Side-chain swaps in a nanobody against phosphoribosyl-ATP pyrophosphohydrolase

The target, phosphoribosyl-ATP pyrophosphohydrolase from Pasteurellaceae: MKQDTINQIEGWFRTAVPNPTVDNQRVQLGCHFEEVTEMLEALGLFEGLFCAGDKLFELAAHLREFDNNNKFIEHLSAKEKIELLDALCDQIVTAIGVAHMFGMDIQGALQEVANSNDSKFEDGKPVFNEHGKIAKGKNYFKPELAKFIKKDLGND

The starting nanobody, numbered sequentially along the chain: QVQLVESGGGLVQAGGSLRLSCTASGYTIEDYNLAWYRQAPGKERELVAAILKRGPPFYADSVKGRFTISRDNTKNTVSLQMDSLKPEDTAVYYCNASERDDGGFWQYSFWGQGTQVTVSS

Here is the predicted structure of the unmutated complex.
């Protein structure tokens, strides 16, 4: 992955959440697990692998919605933070591996997603609704990912 | 502003049925993941059932086969049909609507005020 794309994504989060709280940490973990449920949905495996999709959705939902789960993460030791960082790196590596095995240009796709996230901002700043949610600014566009998929998968 | 209003709670005997309803105003539920949670006295709030924006509905193990979640986008409602009720189902039930951010960031959800369900022996 290009360094500029990673810097862009990190910059987005610094702009959107400049002073992360324990609530932000918990919610972001939940969002991360929800992306795994989205992957299972895309593969048609949500219900088929021991109902694993249900359990992942429950985990993601509990992390997103309940601040009583802050107690599990709010006092991580230095060792635990290192282990978390190592796990996150491995998750990025294996996600790139999945994309490669399916003939996908993950570098181009990730850049498209980063640009779409930036398009939520107006004048480089987040737009918030009355409930504090980042809204989609006037120039928002959805990521268009079809062009990053190789067509040699046998559909024609 | 978004408001979620639950209804349909009450007292029922074990083995009975109730239908909870949650109506949204100020927003269209079509773009949201919808869920029912419950909280029994002295317990943490737990997920009961969810229906995703684009995925199938799913349920906590303790209610599978007895509860059915559904959404009606034209009436802007989500419902929970609760059959074969047990005393263990006694709780305050809460409606939740949440929006998944396309870029993997998530900042907001909405909660109803809750409706009491009491299942007597």
């Amino acid at each position: 992955m290009k360094q500029d794309t990673i810097n862009q994504i990190e910059g987005w989060f610094r702009t959107a959440v400049p002073n992360p709280t324990v609530d932000n940490q918990r919610v972001q973990l939940g969002c991360h697990f929800e992306e795994v449920t989205e992957m299972l949905e895309a593969l048609g495996l949500f219900e088929g692998l021991f109902c694993a999709g249900d359990k992942l959705f429950e985990l993601a939902a509990h992390l997103r919605e309940f601040d009583n789960n802050n107690k599990f993460i709010e006092h991580l030791s230095a060792k635990e933070k290192i282990e978390l960082l190592d796990a996150l790196c491995d998750q990025i590596v294996t996600a790139i591996g999945v994309a490669h095995m399916f003939g996908m240009d993950i570098q181009g796709a990730l850049q498209e997603v980063a640009n779409s996230n930036d398009s939520k901002f107006e004048d480089g700043k987040p737009v918030f609704n009355e409930h504090g949610k980042i809204a989609k600014g006037k120039n928002y566009f959805k990521p268009e990912l079809a062009k990053f998929i190789k067509k040699d998968l046998g559909n024609d | 502003q978004v408001q979620l209003v639950e209804s349909g709670g009450g007292l029922v005997q074990a083995g009975g049925s109730l239908r909870l309803s949650c109506t949204a105003s100020g927003y269209t539920i079509e773009d949201y993941n919808l869920a029912w949670y419950r909280q029994a006295p002295g317990k943490e709030r737990e997920l009961v059932a969810a229906i995703l924006k684009r995925g199938p509905p799913f349920y906590a193990d303790s209610v599978k086969g007895r509860f059915t979640i559904s959404r009606d986008n034209t009436k802007n409602t989500v419902s929970l049909q609760m059959d074969s009720l047990k005393p263990e189902d006694t709780a305050v039930y809460y409606c939740n609507a949440s929006e998944r951010d396309d870029g993997g960031f998530w900042q907001y959800s909405f909660w109803g005020q809750g409706t009491q369900v009491t299942v007597s022996s």

All structures and binding changes here are computed predictions, unconfirmed by measurement.

Does serine in place of Phe58 leave the binder's affinity intact? No, predicted affinity drops. This CDR2 ring rests against target Phe46, Asp54 and Phe57, and the variant cannot be placed reliably. In this setting, serine probably gives up too much hydrophobic contact.

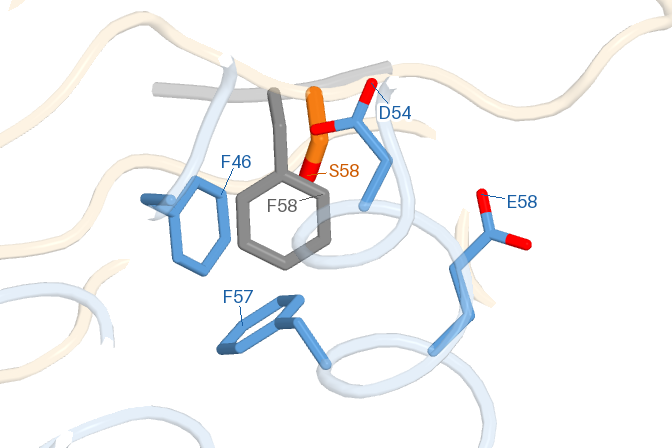
Serine in place of Phe58 near target Phe46, Asp54, Phe57 and Glu58, with the old side chain gray, the new one orange and target residues blue. Each close-up shows one of several predicted models, with close polar atoms joined by dashes; only those that persist from model to model count as bonds in the text.

How would binding shift with isoleucine in place of Leu52, lysine in place of Arg100, isoleucine in place of Phe105 and glutamate in place of Tyr108? It would probably not shift. Ile52 adds target Phe46 to its Phe57 contact, and Lys100 pairs with target Glu35 as well as Glu38. Ile105 keeps target Trp12 and Phe13 but loses Val17 and Ile134, while Glu108 hardly engages. Gains and losses may cancel.

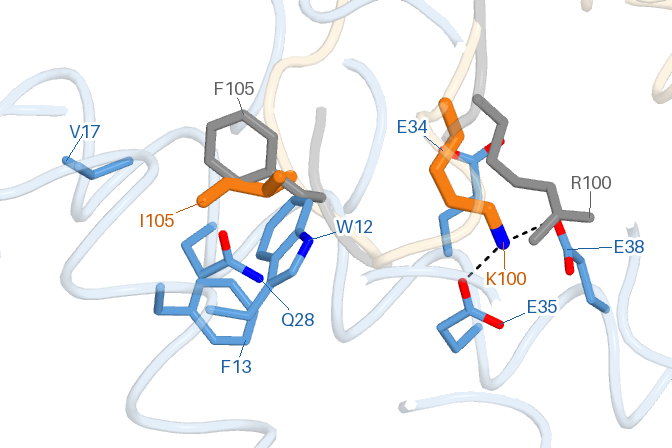
Isoleucine in place of Phe105 and lysine in place of Arg100, near target Trp12, Phe13, Glu35 and Glu38.

Is binding preserved, improved or reduced with lysine in place of Pro57? Preserved, the prediction says. Proline only grazes target Glu47. Lysine hydrogen-bonds to it through the backbone, but forms no salt bridge.

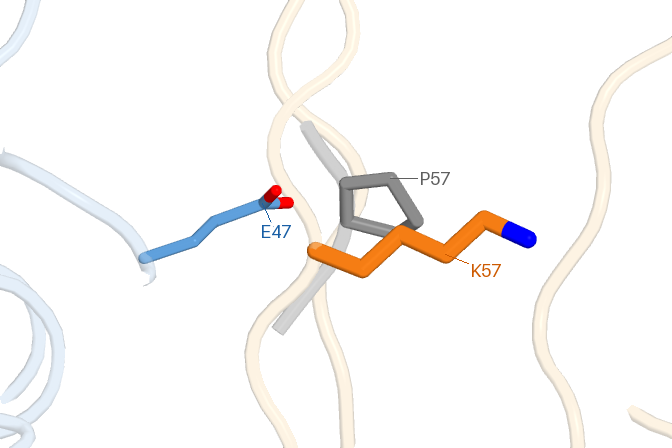
Lysine in place of Pro57, near target Glu47.

True or false: phenylalanine in place of Asn96, with glutamine in place of both Asp102 and Tyr108, weakens binding. False; it is predicted to bind just as well. Phe96 settles against target Glu65, and Gln108 makes only glancing contact. Gln102 gives up a salt bridge to target Lys136 and a hydrogen bond to Tyr140, so those links seem dispensable here.

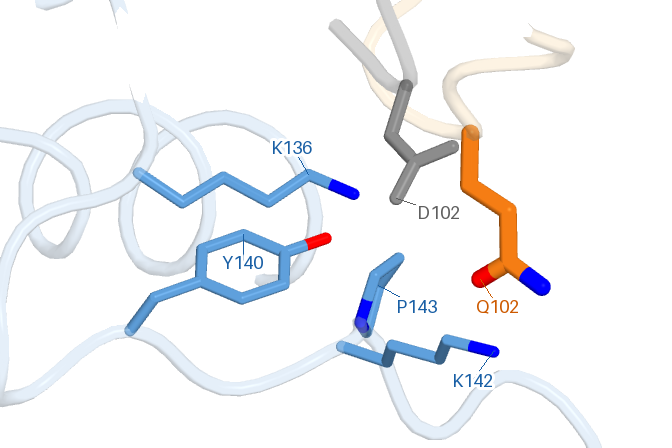
Glutamine in place of Asp102, near target Lys136, Tyr140, Lys142 and Pro143.

If the binder carried leucine in place of Arg54, would binding get stronger? No, it is expected to stay about the same. Arginine has no lasting partner. Leucine leans on target Glu41 and bonds to it through the backbone, but binder Gln107 slips off target Ile134.

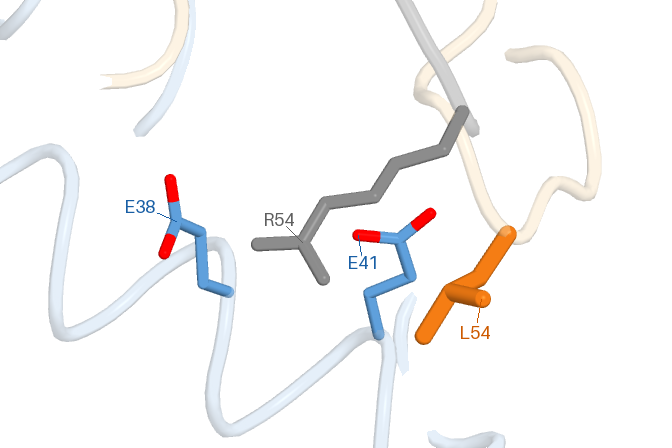
Leucine in place of Arg54, near target Glu38 and Glu41.

Suppose the working design, still the starting sequence, acquires lysine in place of Tyr32, threonine in place of Arg54, glycine in place of Ser98 and phenylalanine in place of Tyr108. Which way would binding move? Downward, most likely. None of the original residues holds the target steadily, and the variant has no dependable placement, so contacts offer no explanation. Glycine might loosen CDR3.

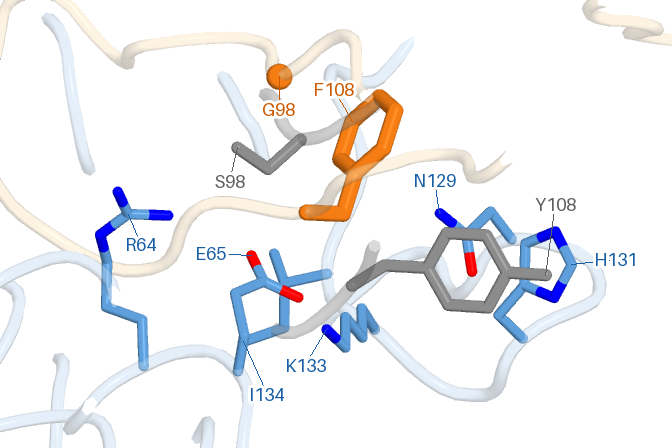
Phenylalanine in place of Tyr108 and glycine in place of Ser98, near target Arg64, Glu65, His131 and Ile134.

Does tyrosine in place of Arg54 leave affinity intact? Yes, predicted affinity is intact. Like leucine, tyrosine gains packing and a backbone hydrogen bond at target Glu41 while the Ile134 contact goes. A bond made by the backbone may explain why such different side chains behave alike.

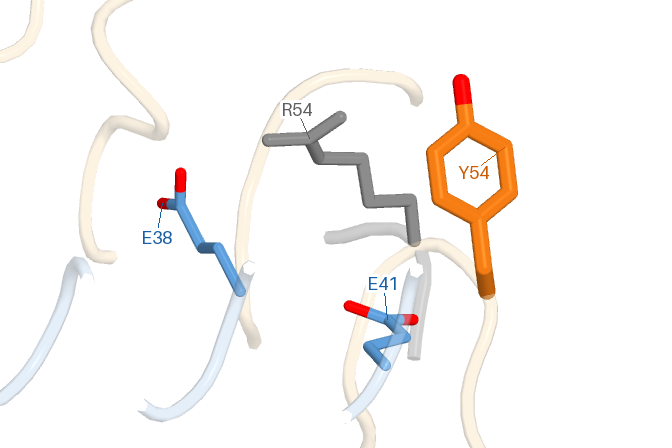
Tyrosine in place of Arg54, near target Glu38 and Glu41.

How would binding shift with leucine in place of Gly55? It would probably hold level. Leucine reaches target Thr37, Glu41 and Phe46 where glycine had no steady contact. Binder Phe58 loses target Phe46, however, so the swap may simply exchange one contact for another.

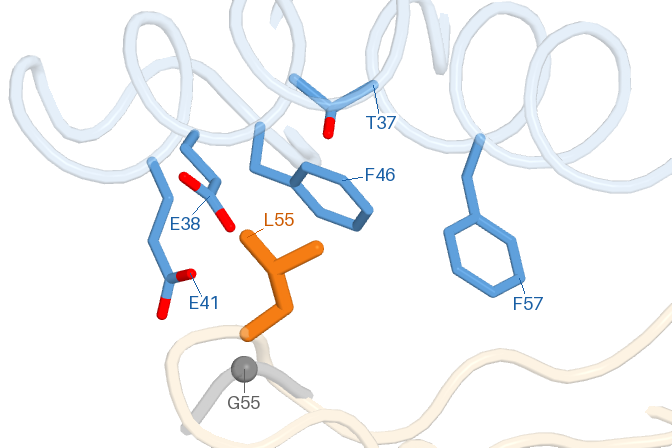
Leucine in place of Gly55, near target Thr37, Glu41 and Phe46.

Is binding preserved, improved or reduced with phenylalanine in place of Ala50, aspartate in place of Asn96, tyrosine in place of Asp101 and phenylalanine in place of Tyr108? Reduced, by prediction, and no trustworthy complex emerges. Ala50 lies against target Phe57, where a ring may not fit. Tyr101 cannot keep the salt bridge to target Lys120, and Asp96 could repel target Glu65. Any of the swaps might be responsible.

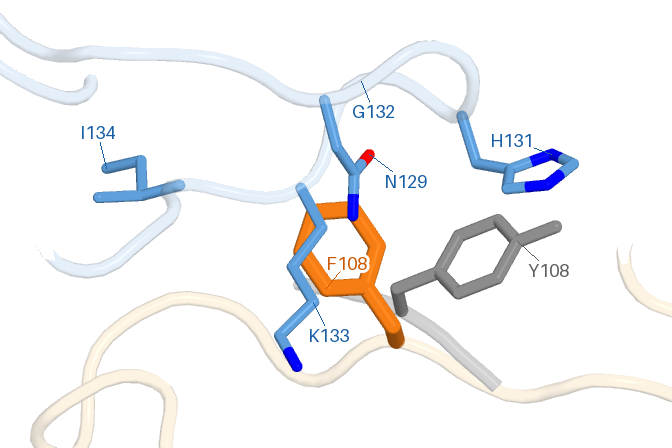
Phenylalanine in place of Tyr108, laid onto the earlier design's pose, near target Asn129, His131 and Ile134.

True or false: alanine in place of Phe58, tyrosine in place of both Trp106 and Gln107, and glutamate in place of Tyr108 weaken binding. True, it is predicted to bind less well. The variant's position is uncertain. Besides removing the ring at 58, it alters Trp106, which lay on target Cys31 and Arg64, and Gln107, which bonded to the backbone of target Ile134. The cost cannot be assigned to one swap.

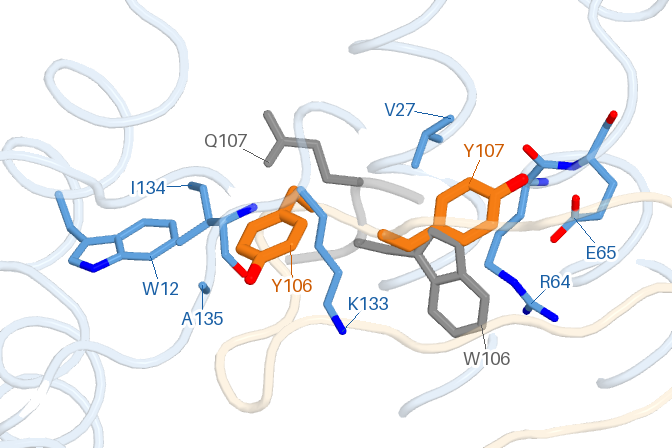
Tyrosine in place of Gln107 and Trp106, laid onto the earlier design's pose, near target Trp12, Arg64, Glu65 and Ile134.

If the binder carried tyrosine in place of Glu99, would binding get stronger? No, modelled binding stays about the same. This CDR3 glutamate has no steady partner, and the ring merely brushes target Lys136.

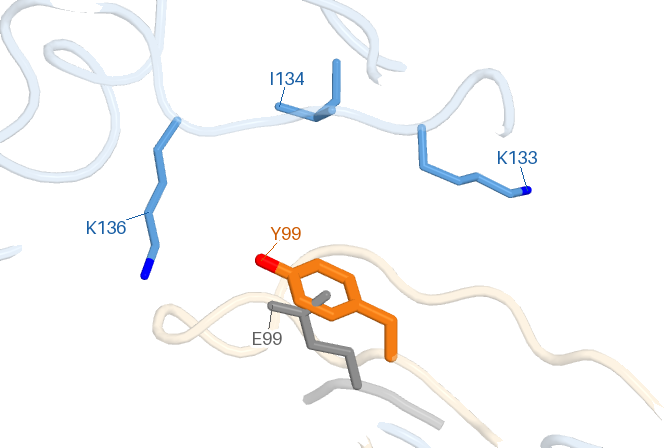
Tyrosine in place of Glu99, near target Lys133, Ile134 and Lys136.

Suppose the working design acquires isoleucine in place of Asn33, alanine in place of Pro56, lysine in place of Pro57 and methionine in place of Asp102. Which way would binding move? Upward, most likely, and this becomes the working design. In CDR1, Ile33 firms up faint contacts with target Glu34 and Phe57. Ala56 nestles against target Glu41 and Phe46, and the backbone at 56 and 57 bonds to target Glu41 and Glu47, as proline, lacking an amide hydrogen, cannot. Met102 trades polar links for packing on target Val113 and Asn117. Lys57 was neutral alone, so the gain probably needs some of the other swaps.

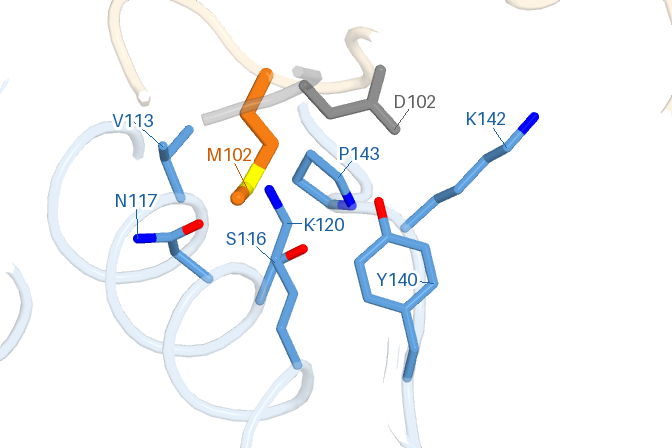
Methionine in place of Asp102, near target Val113, Asn117, Lys120 and Tyr140.

Does leucine in place of Arg54 leave this design's affinity intact? Yes, computed affinity holds. Both residues make the same backbone bond to target Glu41 and lie against Glu41 and Ala42. The working design keeps arginine.

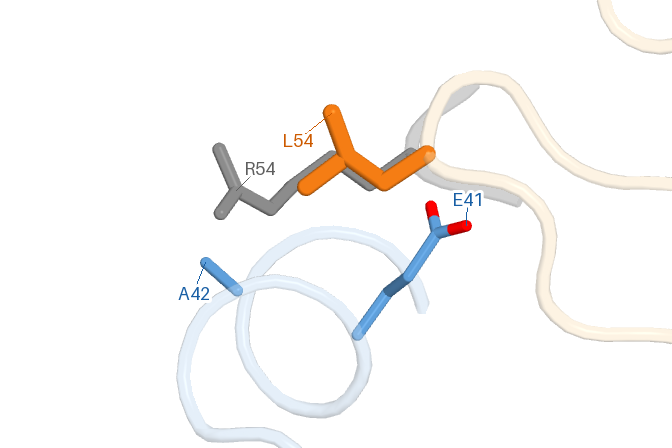
Leucine in place of Arg54, near target Glu41 and Ala42.

How would binding shift with serine in place of Phe58, lysine in place of Arg100 and tyrosine in place of Gln107? It would probably strengthen, and all three are carried forward. Gln107 scarcely met the target, whereas Tyr107 lies along target Val27, Arg64 and Glu65 and hydrogen-bonds to the latter two. Lys100 keeps arginine's salt bridges to target Glu34, Glu35 and Glu38. Ser58, unfavorable alone earlier, now bonds to target Asp54 and touches Phe46, perhaps because the proline swaps reshaped CDR2. Each appeared before in a level or weaker variant, so context seems to matter.

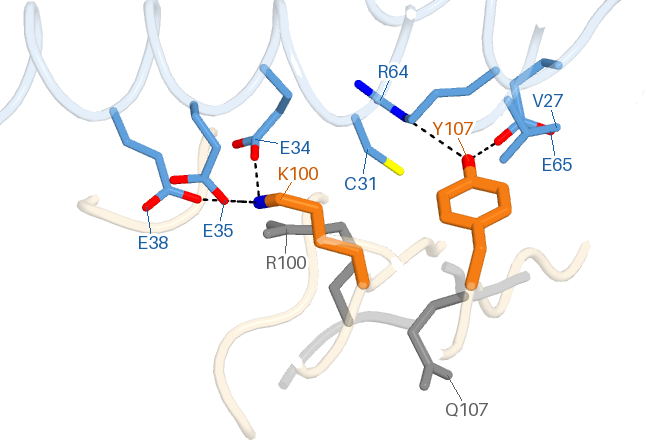
Lysine in place of Arg100 and tyrosine in place of Gln107, with the old binder laid onto the new pose, near target Glu35, Glu38, Arg64 and Glu65.

Is binding preserved, improved or reduced with tyrosine in place of Lys57, leucine in place of Tyr59 and leucine in place of Met102? Sharply reduced, in the prediction. Tyr57 keeps the backbone bond to target Glu47, but Leu59 loses the one to target Asp54. Met102 now touches target Trp12, Asn117, Lys120 and Phe121, and the shorter, branched leucine keeps only Asn117 and Phe121. These losses may add up.

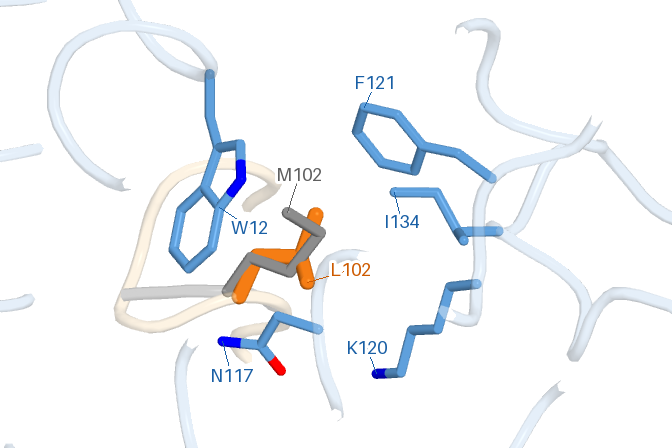
Leucine in place of Met102, near target Trp12, Asn117, Lys120 and Phe121.

True or false: alanine in place of Gly26, isoleucine in place of Ala56, glycine in place of Ser98 and arginine in place of Ser109 weaken binding. True, predicted binding falls. The backbone bonds from 26 to target His131 and from 56 to target Glu41 vanish, as does the one from Lys57 to target Glu47. Gly98 loses a light touch on target Arg64 and Glu65. Arg109 turns a hydrogen bond with target Glu65 into a salt bridge, apparently too little to compensate.

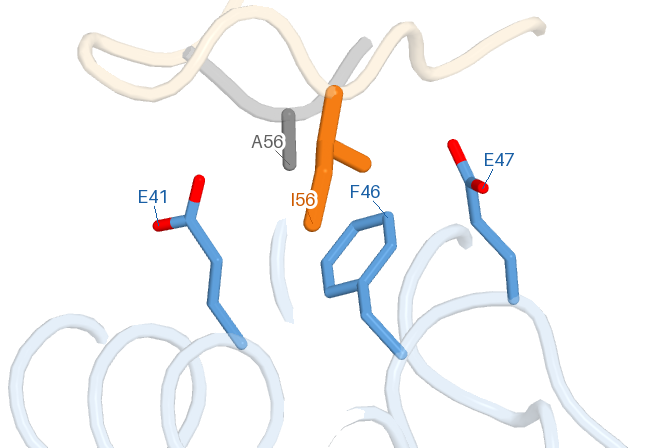
Isoleucine in place of Ala56, near target Glu41, Phe46 and Glu47.

If the binder carried valine in place of Phe105, would binding get stronger? Yes, it is predicted to, and the swap is kept. Phenylalanine touches target Trp12, Ala16, Phe121 and Ile134, while valine sits on Trp12 and Phe13. Binder Trp106 takes over target Ala16, and Ser98 gains a hydrogen bond to target Arg64. The smaller side chain may let CDR3 settle more closely.

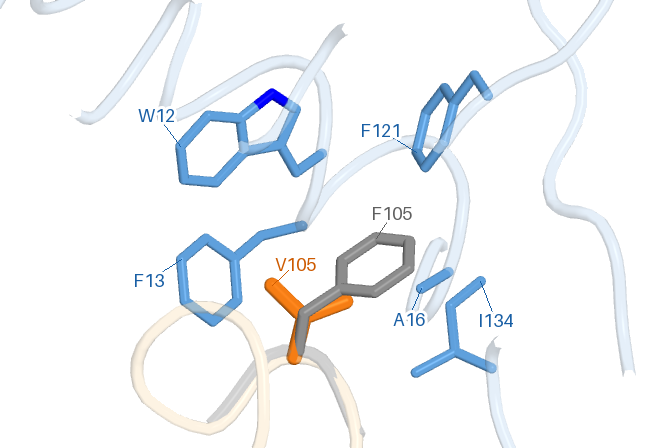
Valine in place of Phe105, near target Trp12, Phe13, Ala16 and Phe121.

This is the best design overall, predicted to bind far better than the start: QVQLVESGGGLVQAGGSLRLSCTASGYTIEDYILAWYRQAPGKERELVAAILKRGAKSYADSVKGRFTISRDNTKNTVSLQMDSLKPEDTAVYYCNASEKDMGGVWYYSFWGQGTQVTVSS

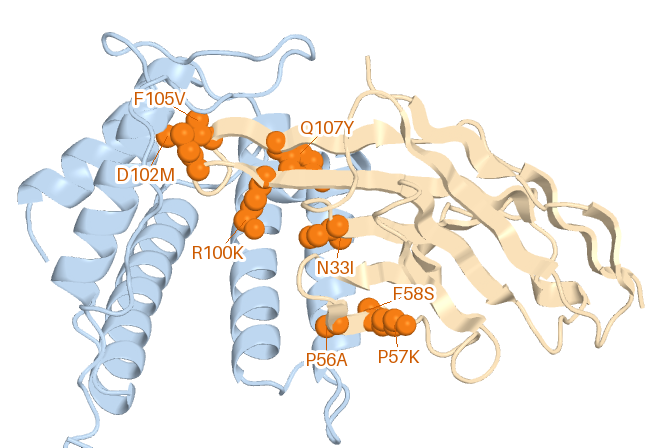
The whole final complex, with the target pale blue, the binder pale orange and side chains that differ from the start as orange spheres.

What does this target want from a binder? The predictions favor hydrophobic CDR3 residues on the surface around target Trp12 and Phe121: flexible methionine at 102, compact valine at 105 and tryptophan at 106. They favor a positive charge at 100 facing target Glu34, Glu35 and Glu38, aspartate at 101 facing target Lys120, and tyrosine at 107 to both pack and hydrogen-bond at target Arg64.

Target Phe57 is covered by the binder's aliphatic Ile33, Leu47, Ala50 and Leu52, and target Phe66 by framework Tyr37, Arg45 and Trp111. In CDR2, the predictions favor alanine at 56 and lysine at 57, with backbones free to bond to target Glu41 and Glu47, while position 54 tolerates varied side chains.

Avoid shrinking Phe58 on its own in the starting loop. Be wary too of bulk at 26, 50 or 56, glycine at 98, phenylalanine at 108 and leucine at 59 or 102, although these were only tried alongside other swaps. Of the favored swaps, only Val105 shows a predicted gain by itself.